Interviewer: The target is a bacterial methylated-DNA--[protein]-cysteine S-methyltransferase: MTAFQKLCYDTLKHHVPAGSVTTYGNLAKLMKHPKAYRAVGTAMNKNPNAPEVPCHRVVKSNGELGDYAFGSNLKQKRLQEEGVQVVNNKIVNFKDICL

The starting nanobody is: EVQLVESGGGLVKPGGSLRLSCAASGFTFSNYVMAWFRQAPGKEREFVSAIFLNGGTLYADSVKGRFTISRDNAKNSLYLQMNSLRAEDTAVYYCAALDVFGKGAGLFYWGQGTLVTVSS

Designer: All structures and binding effects here are predictions, not measurements, and may be mistaken.

Interviewer: Numbering each chain sequentially, what does the binder replacement F101Y do?

Designer: F101, in CDR3, rests against target M1. Predicted affinity is far lower with tyrosine. No reliable binding pose emerges, so the cost of the added hydroxyl is unexplained. The starting design remains the incumbent.

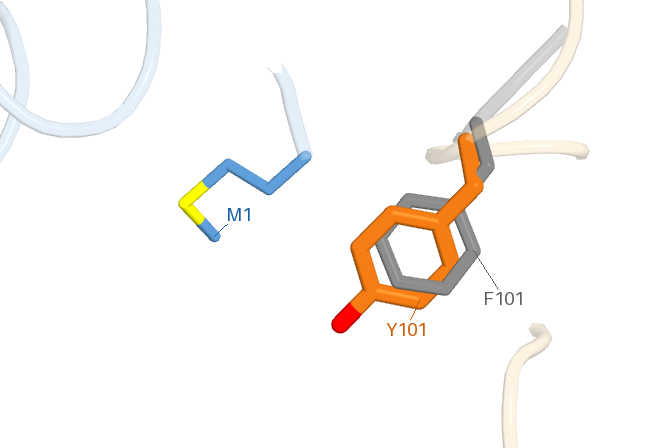
F101Y beside target M1, with the old side chain gray, the new one orange and target residues blue. Here and below, any dashes link polar atoms that lie close in one sampled model; some don't hold up in repeat predictions, and the text doesn't count them.

Interviewer: What about G56S+G102Y?

Designer: G56 in CDR2 grazes target A50 and P51, while the G102 backbone hydrogen-bonds to target K46. This mutant has much lower predicted affinity and no dependable pose. Either site may need glycine's smallness or flexibility.

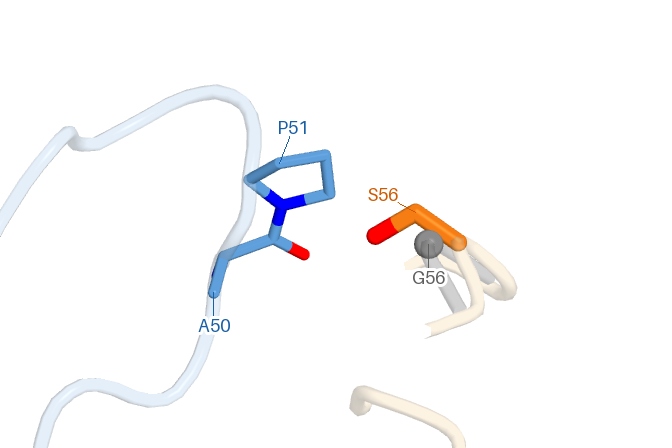
G56S laid onto the earlier pose, near target A50 and P51.

Interviewer: And L98K+F101Y?

Designer: L98 in CDR3 only brushes target N45, and F101 lies against target M1. Predicted affinity is far higher, making this the incumbent. K98 hydrogen-bonds to the target N45 backbone, and Y101 keeps the M1 contact. The binder's A105 and G106 backbones also bond to N45, although its F108 leaves target A69. Since F101Y alone does poorly, lysine probably makes the difference, perhaps by anchoring the loop with an amine that leucine lacks.

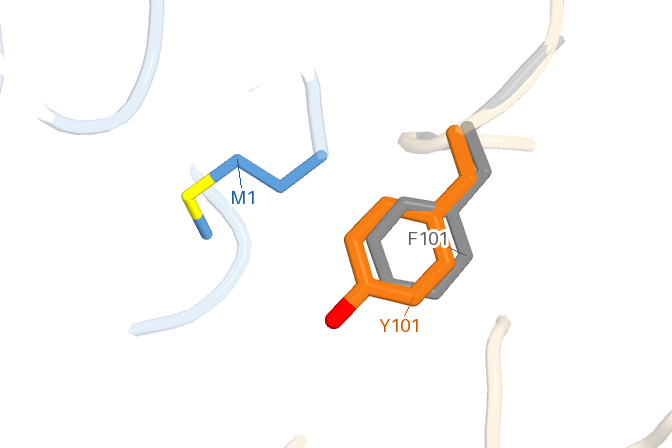
F101Y next to target M1.

Interviewer: How does L53V fare on that background?

Designer: L53 in CDR2 touches target P48 and bonds to it backbone to backbone. Predicted affinity is about the same, so leucine stays. Valine preserves both interactions, though binder N54 loses a backbone hydrogen bond to target N49. A main-chain bond plausibly tolerates either aliphatic side chain.

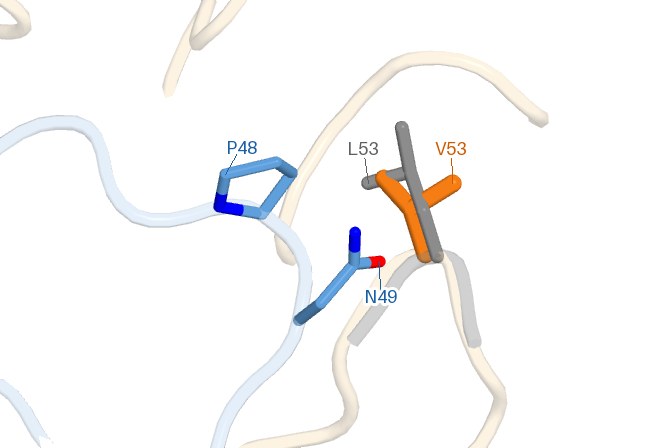
L53V with target P48 and N49.

Interviewer: What happens with V33I+K98L?

Designer: V33 in CDR1 skims target N47, P48 and F70, and K98 bonds to the target N45 backbone. The pair gives far lower predicted affinity, with no convincing pose. Losing lysine's amine is the likely cause, although isoleucine may contribute.

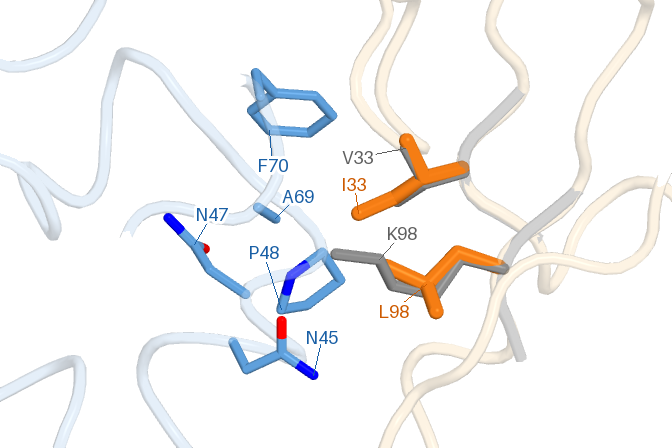
V33I+K98L laid onto the earlier pose, with target N45, N47, P48, A69 and F70.

Interviewer: And N54K+L58Y, in CDR2?

Designer: N54 hydrogen-bonds to target N49 and E52, while L58 sits against target F70, L74 and R78. Predicted affinity is lower. K54 forms a salt bridge with E52 but drops the N49 hydrogen bonds. Y58 additionally reaches target A50 and P51, and binder K64 loses its salt bridge to target E81. The gains apparently fail to cover the losses.

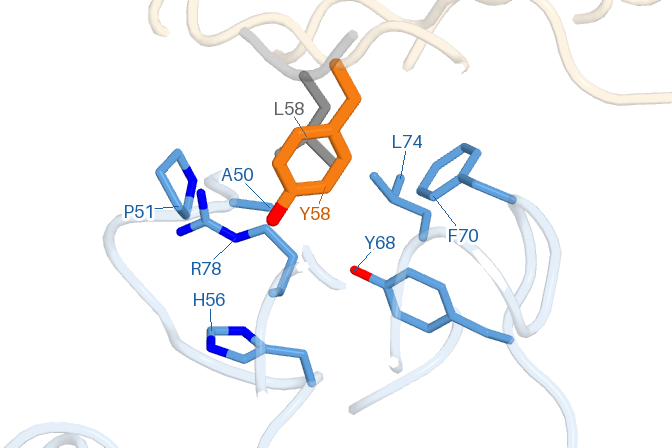
L58Y among target A50, P51, F70, L74 and R78.

Interviewer: What does V100Q+G106Y do?

Designer: V100 lies against target K46 and P48, its backbone bonding to target Q5. The G106 backbone bonds to target N45. Predicted affinity falls much lower, and the binder cannot be placed reliably. Glutamine may be too polar for that surface, or tyrosine too bulky for the loop.

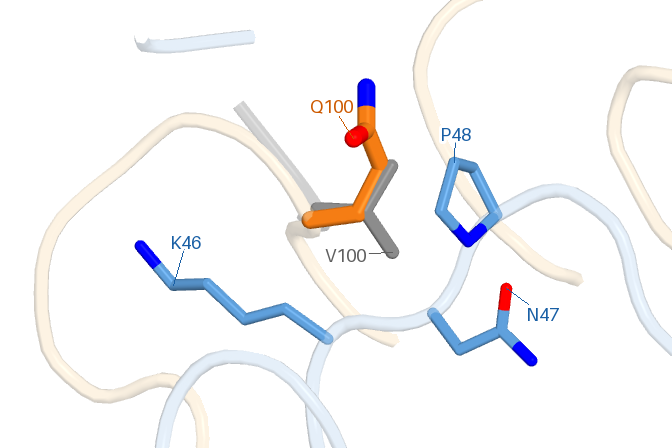
V100Q with target K46, N47 and P48.

Interviewer: What about L107D?

Designer: L107 in CDR3 has no consistent contact with the target. Predicted affinity is higher, and this replacement joins L98K+F101Y in the incumbent. Aspartate makes no lasting contact either, so contacts do not explain the gain. It may suit solvent exposure or favor a useful loop shape.

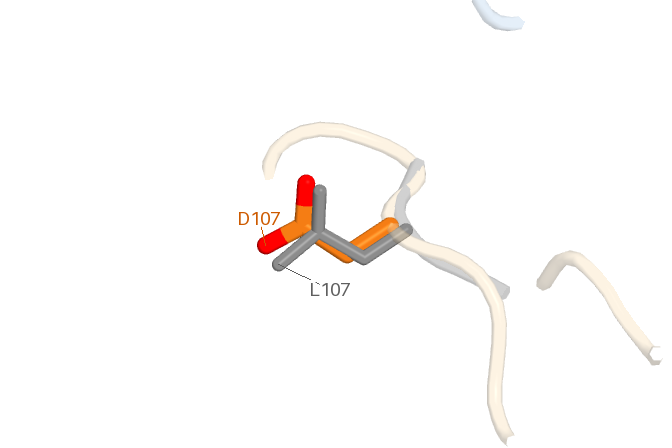
L107D, with no target residue close enough to draw.

Interviewer: How about N54V+V100T?

Designer: N54 hydrogen-bonds to target N49, and V100 meets target Q5, K46 and P48. Here predicted affinity is far lower. T100 keeps valine's contacts, whereas V54 touches N49 without hydrogen bonding. Binder F52 and F108 gain some packing. The missing bonds may be responsible, but threonine's polarity could also cost something.

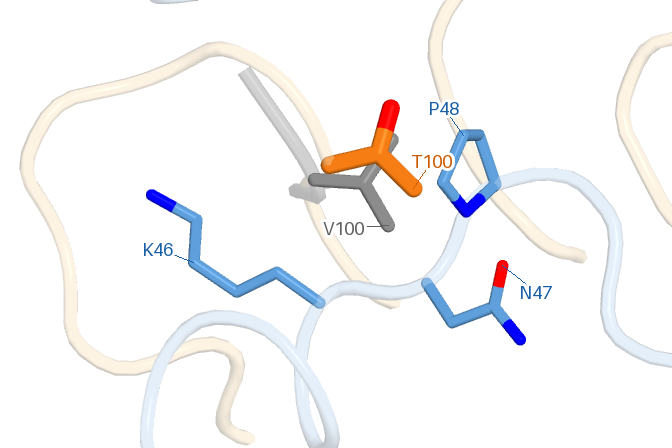
V100T beside target K46, N47 and P48.

Interviewer: And F52Y+Y59L?

Designer: In CDR2, F52 nestles against target P48, A50 and F70, while Y59 grazes target L74. Much lower affinity is predicted. Both new residues keep those contacts, binder F37 gains target F70, and binder L58 loses target R78. A hydroxyl may be unwelcome in that nonpolar patch, though the pair does not isolate it.

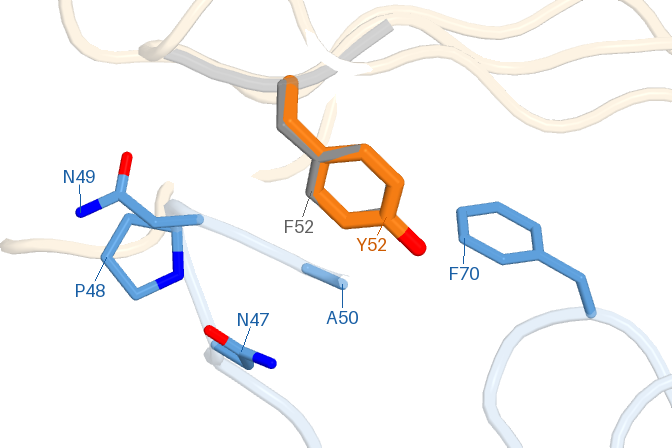
F52Y with target P48, A50 and F70.

Interviewer: What does G102R do?

Designer: G102 uses its backbone to bond to target K46. With arginine, predicted affinity is far lower. That bond survives and binder D99 gains another to K46, but binder K98 and A105 lose bonds to target N45, and Y101 leaves target P48. A large side chain probably distorts the loop, which would also fit G102Y.

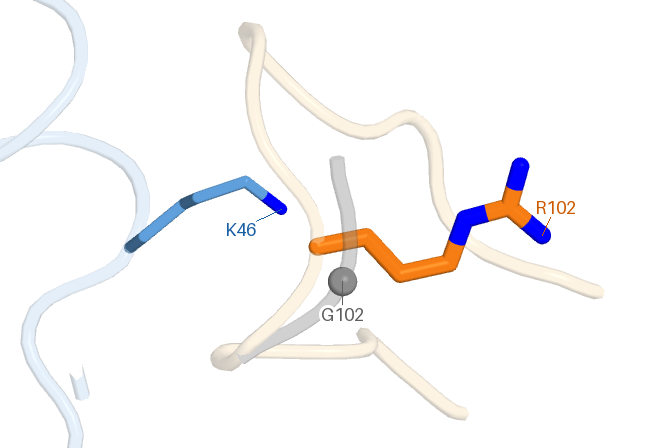
G102R beside target K46.

Interviewer: And D99Q+G106S?

Designer: D99 lightly touches target K46, and the G106 backbone bonds to target N45. Predicted affinity is essentially unchanged, so the incumbent stands. Both contacts persist. Elsewhere, binder K98 trades its bond to the N45 backbone for packing, Y101 trades target P48 for a K46 bond, and V100 releases target Q5. These shifts may roughly cancel.

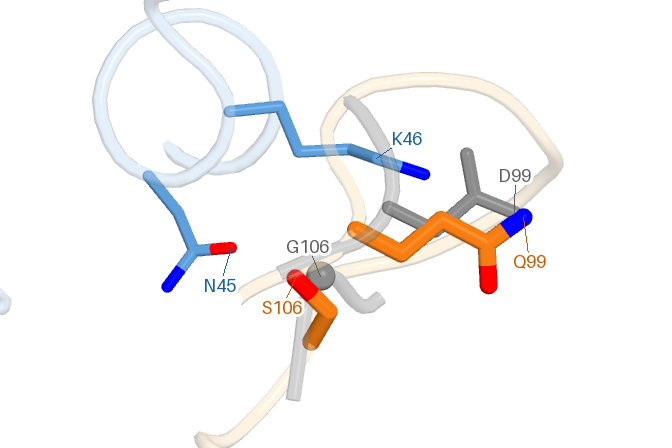
D99Q+G106S with target N45 and K46.

Interviewer: What comes of G56A+A105G?

Designer: G56 brushes target A50 and P51, and the A105 backbone bonds to target N45. Predicted affinity comes out lower. Those contacts remain, but binder N54 loses its bond to the target N49 backbone, L58 leaves target R78, and F108 leaves target F70. Altered flexibility in either loop may shift its neighbors.

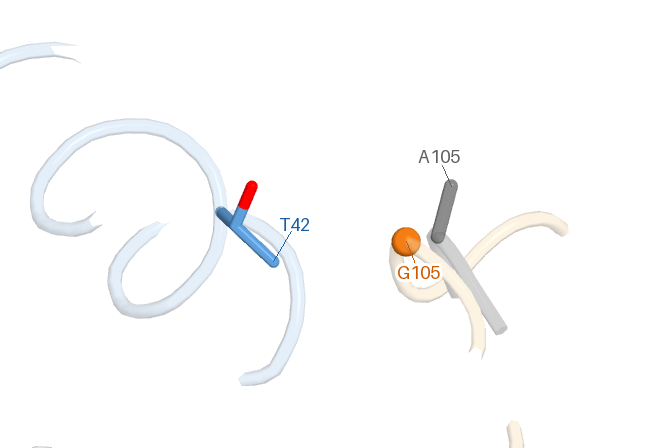
A105G near target T42.

Interviewer: How does F52Y+Y101G compare?

Designer: F52 contacts target P48, A50 and F70, and Y101 covers target M1 and P48. The mutant is far lower in predicted affinity. Y52 retains its partners, but G101 has no stable contact, and binder V100 and G106 lose their backbone bonds to the target. Removing the ring may loosen CDR3, with F52Y possibly adding to the cost.

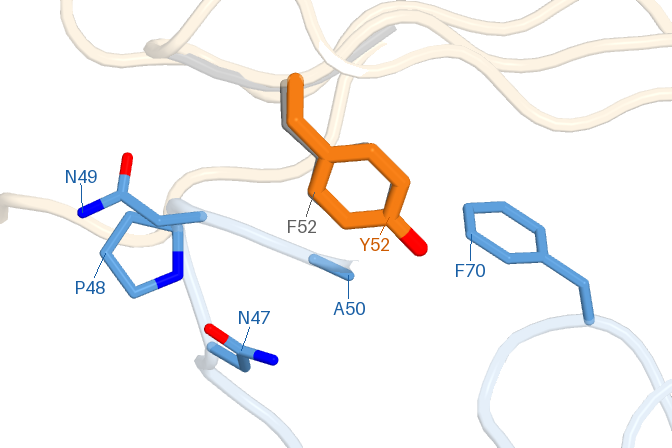
F52Y against target P48, A50 and F70.

Interviewer: What about K98E?

Designer: K98 hydrogen-bonds to both the backbone and side chain of target N45. Reversing the charge leaves predicted affinity much lower, without a trustworthy pose. Glutamate, like leucine, has no side-chain donor for a backbone carbonyl, which supports an anchoring role for lysine.

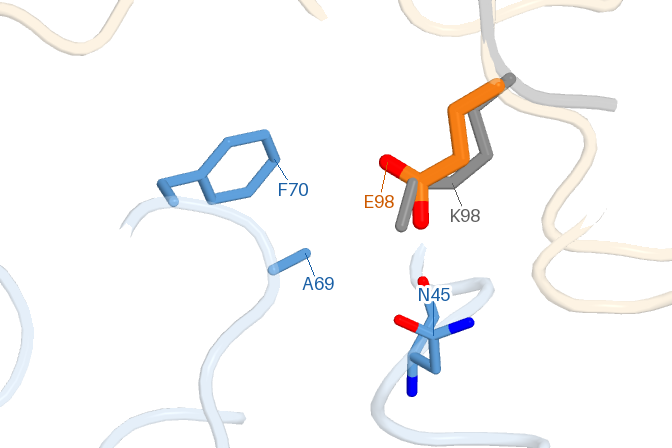
K98E laid onto the earlier pose, with target N45, A69 and F70.

Interviewer: And V100E+A105W?

Designer: V100 engages target Q5, K46 and P48, while the A105 backbone bonds to target N45. Predicted affinity is far lower. E100 makes only a backbone bond to K46, and W105 exchanges its hydrogen bond for packing against target M44, N45, D67 and Y68. Binder K98 loses its bond to the N45 backbone, and Y101 loses its packing. The new contacts seem to come at the expense of the loop's fit.

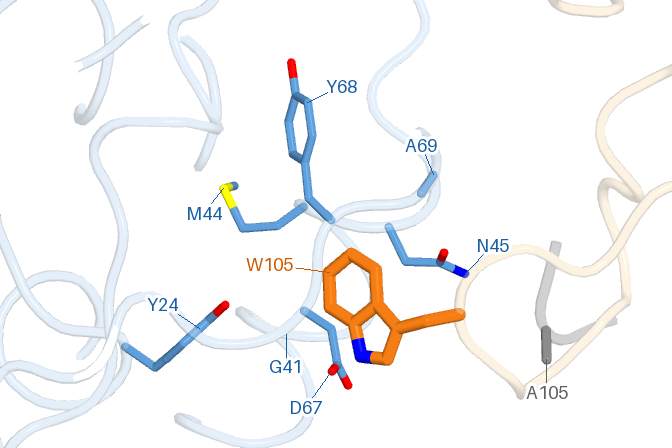
A105W with the old binder laid onto the new pose, near target M44, N45, D67 and Y68.

Interviewer: What happens with L53Y+L58V?

Designer: L53 holds target P48, and L58 spans target F70, L74 and R78. A much lower affinity is predicted, and the pose is uncertain. Tyrosine might crowd the proline, or the shorter valine might fall short of its partners.

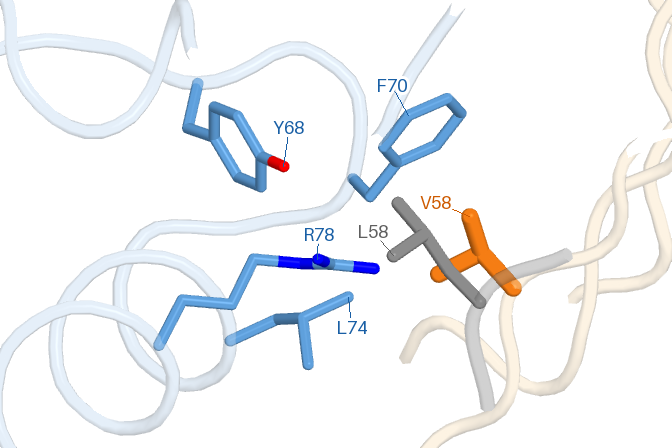
L58V with target Y68, F70, L74 and R78.

Interviewer: And F52Y+G106L?

Designer: F52 rests on target P48, A50 and F70, and the G106 backbone bonds to target N45. Predicted affinity drops far lower. Y52 keeps its contacts, while L106 presses against target N45 and K46 without the bond. Binder V100, G104 and A105 lose backbone bonds too. Leucine may crowd a site where serine fits, but F52Y is also suspect.

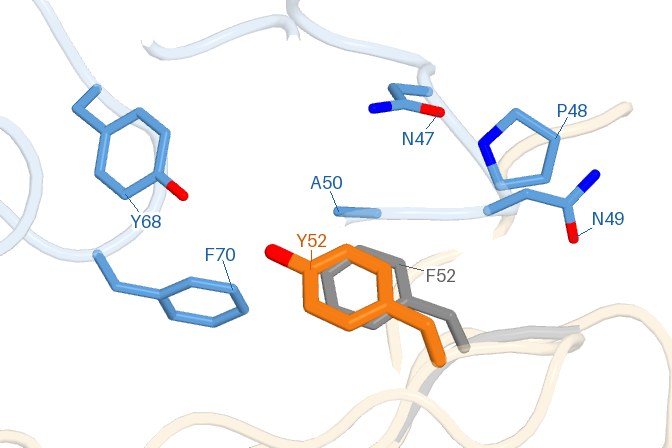
F52Y amid target P48, A50, Y68 and F70.

Interviewer: Which design is best overall?

Designer: L98K+F101Y+L107D, with far higher predicted affinity than the start and an interface modelled with moderate confidence: EVQLVESGGGLVKPGGSLRLSCAASGFTFSNYVMAWFRQAPGKEREFVSAIFLNGGTLYADSVKGRFTISRDNAKNSLYLQMNSLRAEDTAVYYCAAKDVYGKGAGDFYWGQGTLVTVSS

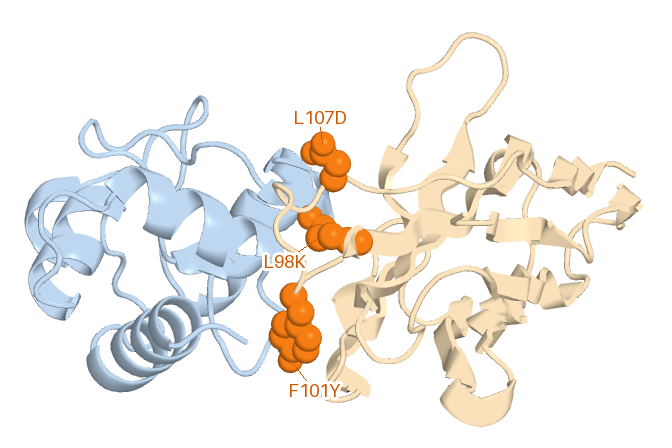
The final complex, with the target pale blue, the binder pale orange and side chains that differ from the start as orange spheres.

Interviewer: What does this target want from a binder?

Designer: The predictions favor a CDR3 that hydrogen-bonds to target N45 and K46, through lysine at binder position 98 and the backbones of small residues at 102 and 104 to 106. Alongside, they favor valine at 100 and an aromatic ring at 101 to cover target P48 and M1, plus aspartate over leucine at 107, outside the contacts.

They also favor nonpolar packing around target F70, supplied by binder F47, A50, F52, L58 and F108. Leucine or valine at binder 53 suits target P48, and asparagine at 54 bonds to target N49.

The predictions argue against glutamate at 98 and arginine at 102. Less certainly, because these replacements come only in pairs, they disfavor tyrosine at 52, polar residues at 100, bulk at 105 or 106, and giving up the hydrogen bonds at 54.